Nanobody replacements against a bacterial mRNA interferase

The nanobody covers a patch of a bacterial mRNA interferase where a proline-containing loop lies beside strands carrying a tryptophan, an arginine and a glutamate. All structures and binding outcomes here are computed predictions, and none has been checked by experiment.

Target sequence: MKRGDVYWINFDPPRGRRPTVVIQNDIGNEVSGTIIVAIITTALRGKSYPTDVVLPDGILPQKNSRVLAGTIITIKKEDLGDYETSLPPDIMEQIDSALRVSLALDD

Starting nanobody: QVQLVESGGGLVQAEGSLRLSCLVSGDIFSTSTLGWYRQAPGKQREFVARIFDDDSTGYADSVRGRFTISKDNSKKTLYLQMGSLQPEDTAVYYCRLWSEGDYWGQGTQVTVSS

Predicted starting complex, target first:
Amino acid sequence: MKRGDVYWINFDPPRGRRPTVVIQNDIGNEVSGTIIVAIITTALRGKSYPTDVVLPDGILPQKNSRVLAGTIITIKKEDLGDYETSLPPDIMEQIDSALRVSLALDD
Amino acid sequence: QVQLVESGGGLVQAEGSLRLSCLVSGDIFSTSTLGWYRQAPGKQREFVARIFDDDSTGYADSVRGRFTISKDNSKKTLYLQMGSLQPEDTAVYYCRLWSEGDYWGQGTQVTVSS
Repeated sequence: MKRGDVYWINFDPPRGRRPTVVIQNDIGNEVSGTIIVAIITTALRGKSYPTDVVLPDGILPQKNSRVLAGTIITIKKEDLGDYETSLPPDIMEQIDSALRVSLALDD
Repeated sequence: QVQLVESGGGLVQAEGSLRLSCLVSGDIFSTSTLGWYRQAPGKQREFVARIFDDDSTGYADSVRGRFTISKDNSKKTLYLQMGSLQPEDTAVYYCRLWSEGDYWGQGTQVTVSS
């Protein structure tokens, strides 16, 4: 698995089954027993925040998806479900910018 | 219970054409996202094409212009018209229905010979 890969995870209710994008660096992805992910949700199902990154339709089987740069979760590698896709580099650049804002990093 | 049954796979010569069908049981066909995925030996399963309930479509770059996804709501059947086939299109092709649930067919083999 690599940074930018999308996996399905079965979370406990009320979150349930959700797609997530791996945002941990690839050294950590290789050597760590845990993975850091950002939650992906539909635009019509919750509050929208300025750090959300809207995904183009067609990337996922659901429309109106956004990556929540404010909802970052550490999970065990063994809890990753099915691989869905890998996000293209231009989308990952937007996610990187959103994470910098969300986490109050330089710039 | 939702069931998906693919058909139409087989052996075809390079540059040939093939049409896959996926018959779906259940009333959620017309309101679901439908798609085709494929998996070649030793590779990760990859997206091929999808069609949304509003009939908008998406394609993987590797098949754009060569493959066409379509559906017939009255027959509850999803189609994949594959043209200009190449040996790298050889794979097991899976039908997928996505809604509140996520349902997969058993797959149909497509083999493209040179």

Numbering is sequential along each chain and follows no antibody scheme. The binder's CDR1 and CDR2 meet the target loop around P61, its CDR3 reaches target W8, R17 and E84, and its framework touches target Y83 and E84. Each trial modifies the reference, meaning the best design so far, and is compared with it.

Trial 1. D102V replaces a CDR3 aspartate that forms a salt bridge with target R17. The replacement is predicted to weaken binding. The variant has no reliable modelled pose, so its contacts are unknown, but loss of the negative charge facing the arginine is a plausible cause.

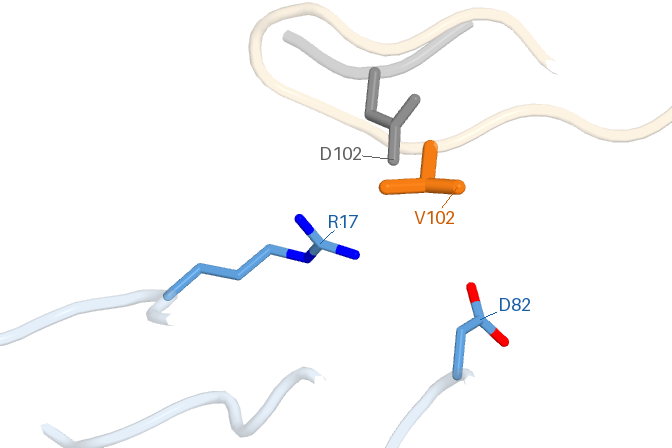
Binder D102V near target R17 and D82, with the old side chain in gray, the new one in orange and target residues in blue. These views use one predicted model apiece and draw its polar contacts as dashes; the text follows the consensus of the predictions, so the two can differ.

Trial 2. T33V changes a CDR1 threonine that rests against target P61 and hydrogen-bonds to its backbone. The change is predicted to be damaging, and the binder's placement becomes uncertain. Valine has nearly the shape of threonine, which points to the missing hydroxyl as the cost.

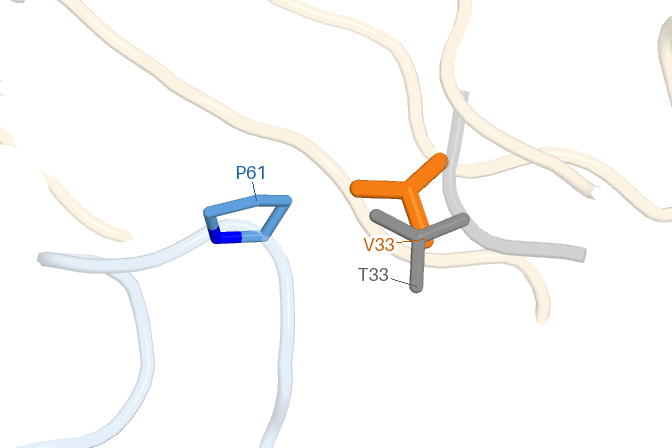
Binder T33V beside target P61.

Trial 3. R50K alters a CDR2 arginine that pairs with target E84, hydrogen-bonds to the backbone of target G58, and lies against that glycine, L60 and P61. Predicted binding weakens. No dependable pose emerges. Lysine keeps the charge, but probably cannot span the glutamate and the loop backbone as arginine's broad guanidinium group does.

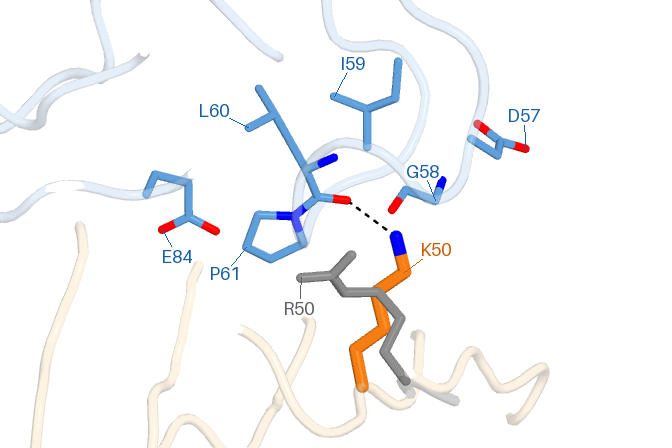
Binder R50K with target D57 through P61 and E84.

Trial 4. D54Y puts tyrosine in place of the CDR2 aspartate that makes a salt bridge with target K63. This is predicted to be damaging. The complex is too uncertain to assign new contacts, though a bulky, neutral ring is presumably a poorer partner for lysine than a carboxylate is.

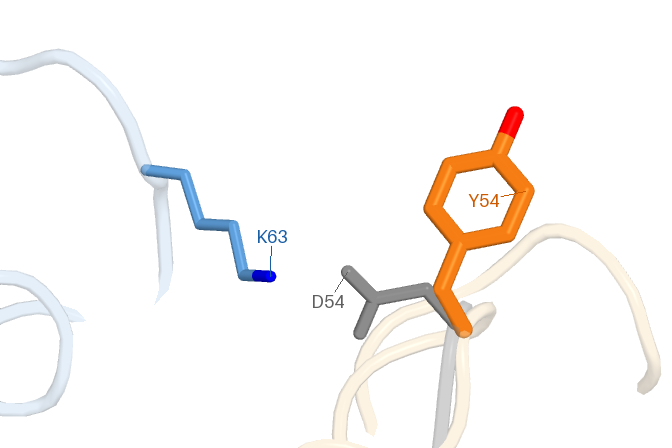
Binder D54Y near target K63, with the variant laid onto the reference pose.

Trial 5. F52Y adds a hydroxyl to the CDR2 ring that sits against target G58, P61, Q62 and K63. The replacement is predicted to be advantageous and enters the reference. Tyrosine keeps the packing, except on Q62, and forms hydrogen bonds to the backbone of target G58 and L60. The gain likely comes from satisfying exposed polar groups on the loop while the ring stays seated.

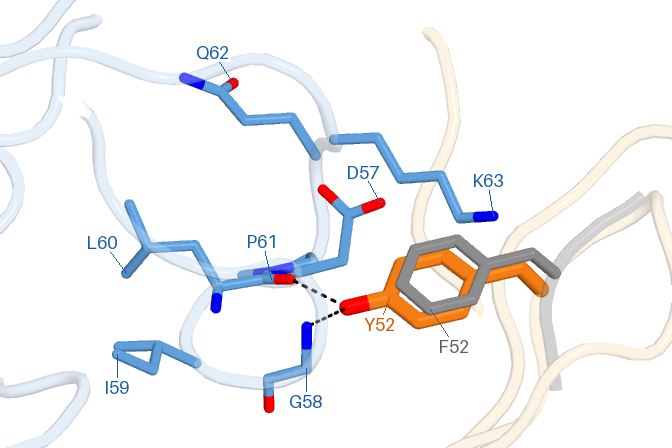
Binder F52Y against the target loop from D57 to K63.

Trial 6. W98F exchanges the CDR3 tryptophan that contacts target W8, P61 and Q62 for a smaller aromatic residue. It is predicted to strengthen binding and is carried forward with F52Y. Phenylalanine touches the same residues, while binder R45 loses a hydrogen bond to the backbone of target Y83. The smaller ring may fit more comfortably, but the contacts do not explain the gain.

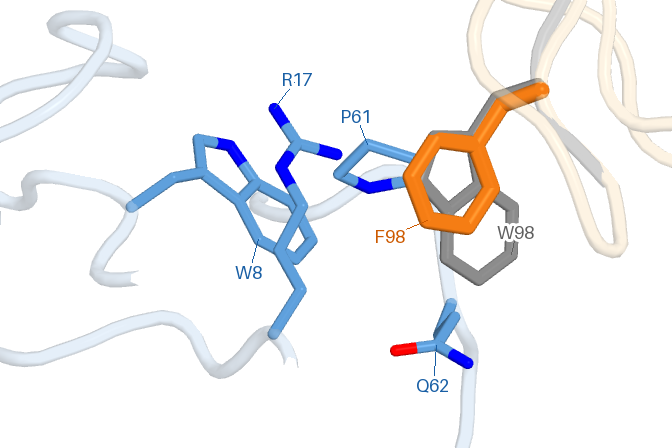
Binder W98F among target W8, R17, P61 and Q62.

Trial 7. F98V substitutes a short, branched side chain for the ring now lying against target W8, P61 and Q62. The prediction is weaker binding. Of those residues, valine reaches only P61, suggesting that a hydrophobic side chain here also needs enough length and surface to meet W8 and Q62.

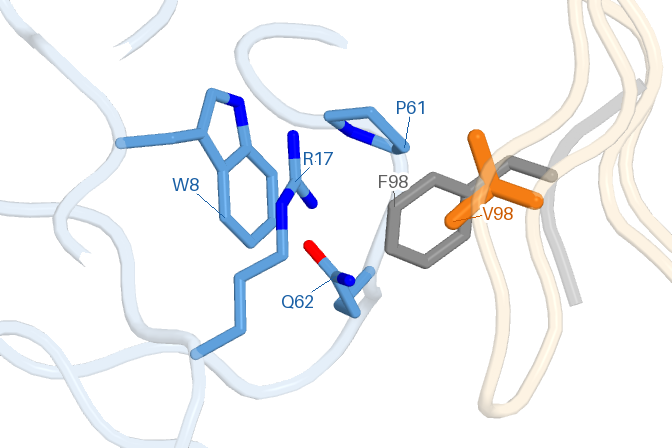
Binder F98V with target W8, R17, P61 and Q62.

Trial 8. R50F replaces the arginine that, in the current reference, bonds to the backbone of target G58 and I59, leans on L60 and P61, and pairs with E84. It is predicted to be severely damaging. Phenylalanine lies against target G58, L60 and P61, but the polar links disappear and the binder shifts. Packing alone apparently cannot make up for them.

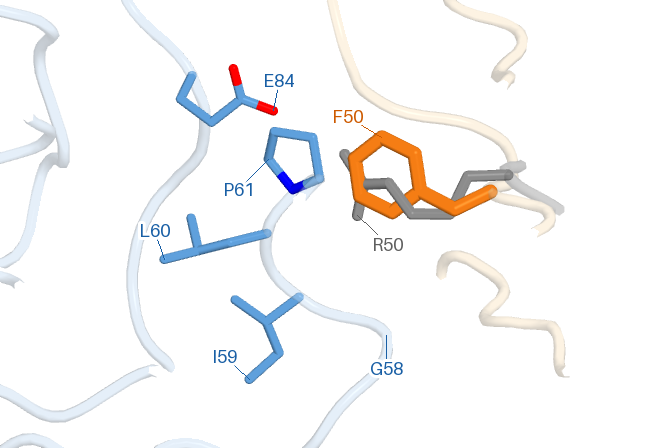
Binder R50F beside target G58 through P61 and E84.

Trial 9. R50S places a small polar residue at the same CDR2 position, where arginine links the target loop to target E84. Binding is predicted to weaken greatly, and the binder cannot be positioned with confidence. Serine can form hydrogen bonds, but it is uncharged and probably too short to join these parts of the target.

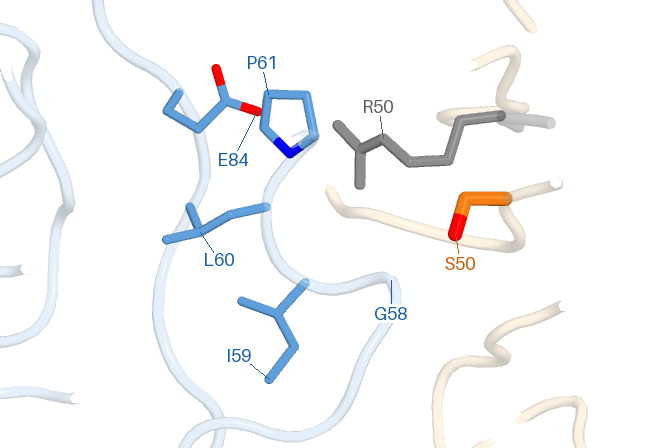
Binder R50S with target G58 through P61 and E84.

Trial 10. F98R brings a positive charge to the CDR3 site where phenylalanine meets target W8, P61 and Q62. The predicted effect is highly damaging. With no trustworthy pose, the reason is tentative: arginine may be costly to bury against tryptophan and proline, especially with target R17 nearby.

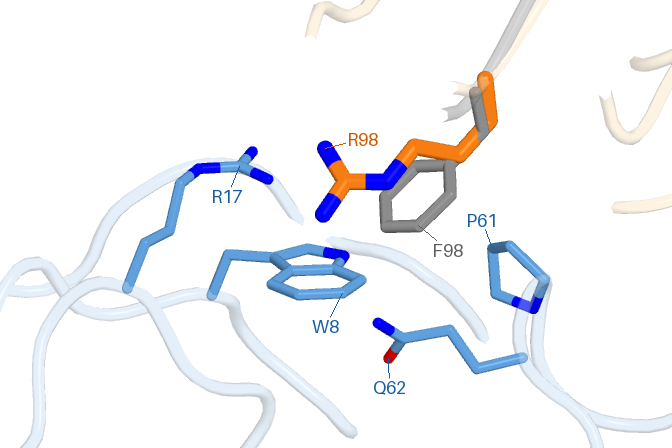
Binder F98R near target W8, R17, P61 and Q62.

Trial 11. T33I introduces a larger, nonpolar residue where the CDR1 threonine touches target P61 and bonds to its backbone. This is predicted to weaken binding. Isoleucine only grazes the proline. Binder R50 also loses its contact with target L60 and its salt bridge to E84, and binder Y52 loses its bond to target G58. As with valine, the hydroxyl is gone, and the added bulk may disturb neighbouring side chains.

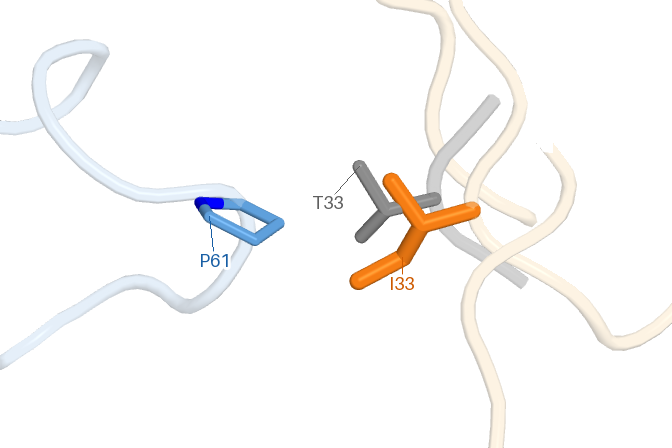
Binder T33I next to target P61.

Trial 12. D102L swaps in leucine for the CDR3 aspartate that both lies against target R17 and pairs with its charge. Much weaker binding is predicted. Leucine still touches the arginine, but the salt bridge is lost. A close approach between the like charges of binder R96 and target R17 also disappears, which seemingly does not compensate.

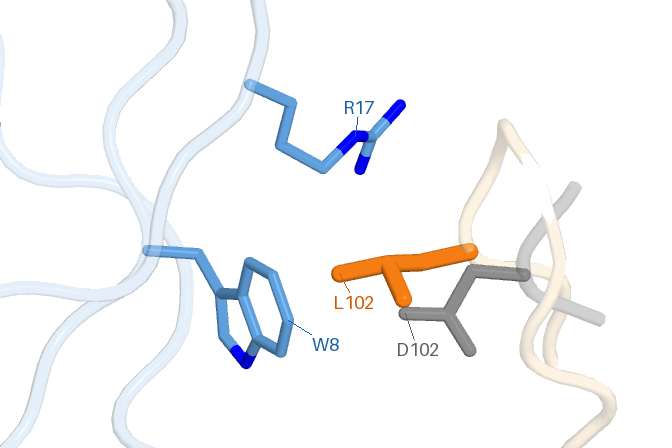
Binder D102L beside target W8 and R17.

Trial 13. Y52L replaces the CDR2 tyrosine that bonds to the backbone of target G58 and L60 and covers target G58, P61 and K63. The replacement is predicted to be damaging. Leucine retains only the K63 contact. Binder D53 gains a salt bridge to that lysine, binder S56 loses its hydrogen bond to it, and binder D54 comes close to the similarly charged target D57. Losing the tyrosine's hold on the loop is probably the main cost.

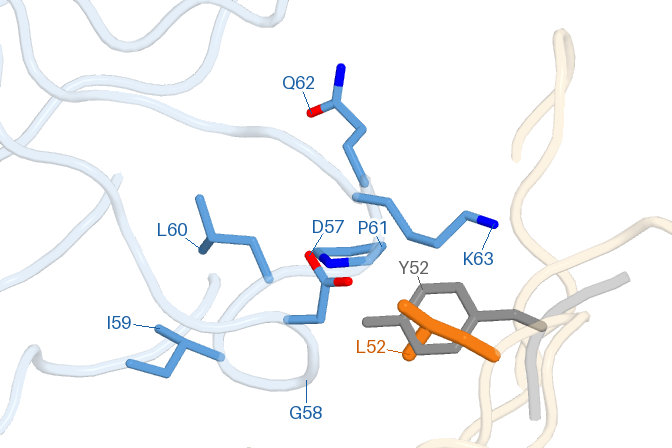
Binder Y52L along target D57 through K63.

Trial 14. D102S puts a small, neutral, polar residue in place of the aspartate paired with target R17. Modelled binding weakens. Serine makes no persistent contact with the target. Together with valine and leucine, it suggests that this position needs the negative charge.

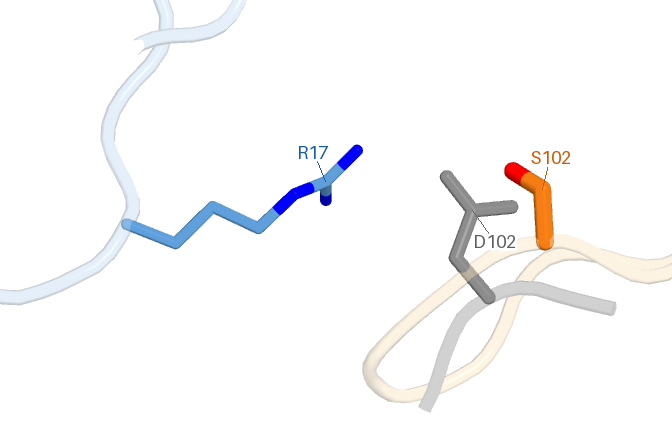
Binder D102S near target R17.

Trial 15. G58Y adds a side chain to a binder CDR2 glycine that only brushes the target's own G58. It is predicted to be advantageous and joins F52Y and W98F in the reference. The tyrosine settles against target D57 and G58, probably helping by extending the interface over loop surface that glycine leaves uncovered.

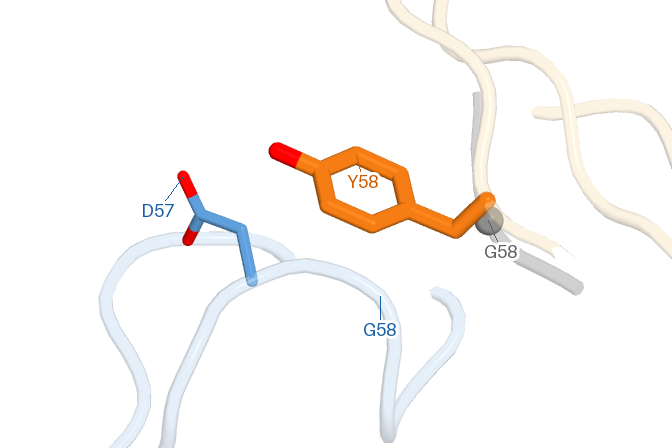
Binder G58Y beside target D57 and G58.

Trial 16. F98V is repeated in the reference that carries binder Y58, where the phenylalanine still contacts target W8, P61 and Q62. It is again predicted to weaken binding. Valine keeps only P61, and binder D102 no longer lies against target R17. The added CDR2 contact does not appear to remove the need for a ring in CDR3.

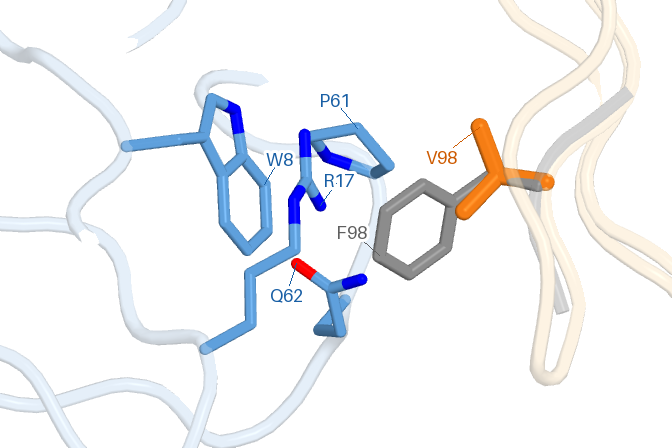
Binder F98V among target W8, R17, P61 and Q62.

Trial 17. R96S replaces a CDR3 arginine that forms a salt bridge with target E84 while sitting near the positive charge of target R17. The change is predicted to be strongly damaging. Serine has no lasting target contact, and binder D102 loses its packing against R17. The salt bridge seems to be worth more than any relief from repulsion between the arginines.

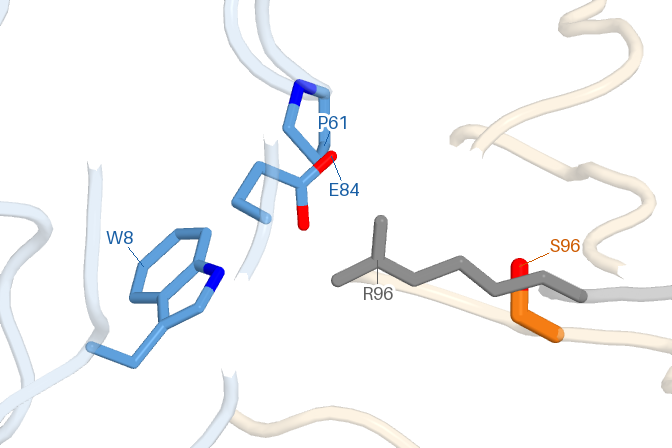
Binder R96S with target W8, P61 and E84.

Trial 18. Y52H places a smaller, polar ring where tyrosine bonds to the target loop's backbone and rests on target G58, P61 and K63. Predicted binding weakens sharply. Histidine touches only K63, probably because it cannot reach the backbone groups that the tyrosine hydroxyl engages. These contacts do not explain why the penalty is so large.

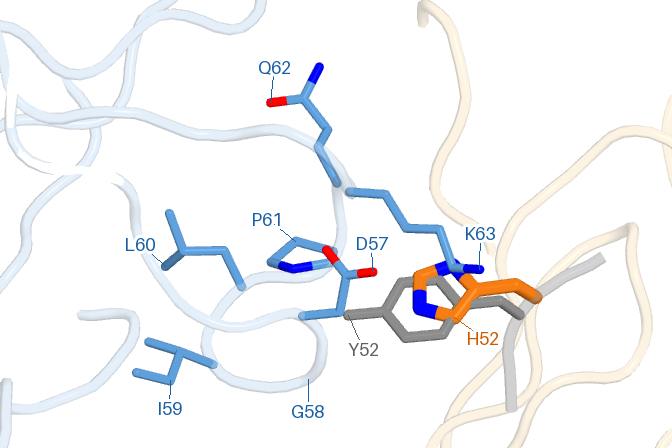
Binder Y52H against target D57 through K63.

The best design overall carries F52Y, G58Y and W98F. Its interface is modelled with confidence, and it is predicted to bind far better than the starting nanobody.

Final nanobody: QVQLVESGGGLVQAEGSLRLSCLVSGDIFSTSTLGWYRQAPGKQREFVARIYDDDSTYYADSVRGRFTISKDNSKKTLYLQMGSLQPEDTAVYYCRLFSEGDYWGQGTQVTVSS

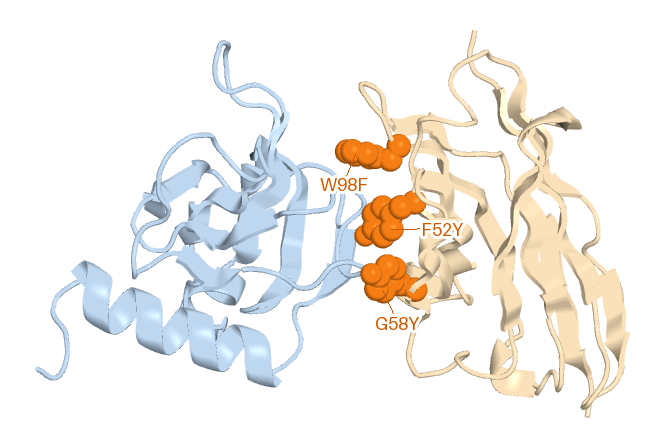
The whole final complex, with the target in pale blue, the binder in pale orange and the side chains changed by F52Y, G58Y and W98F as orange spheres.

The predictions favor a binder that both covers the target loop from D57 to K63 and hydrogen-bonds to its backbone. That calls for a small hydroxyl-bearing threonine at binder position 33, tyrosine at 52 for its ring and hydroxyl, and tyrosine at 58 for extra coverage. At binder position 98, an aromatic ring spanning target W8, P61 and Q62 is preferred, with phenylalanine ahead of tryptophan.

Around this core, the predictions favor complementary charges: binder R50 and R96 for target E84, binder D102 for target R17, and binder D54 for target K63. Binder Y37, Q44 and S56 also touch the target, but their importance is untested. The changes to avoid are trading salt bridges or backbone hydrogen bonds for hydrophobic bulk, shortening side chains until they miss their partners, placing a positive charge at binder position 98, and treating lysine as a substitute for arginine at binder position 50.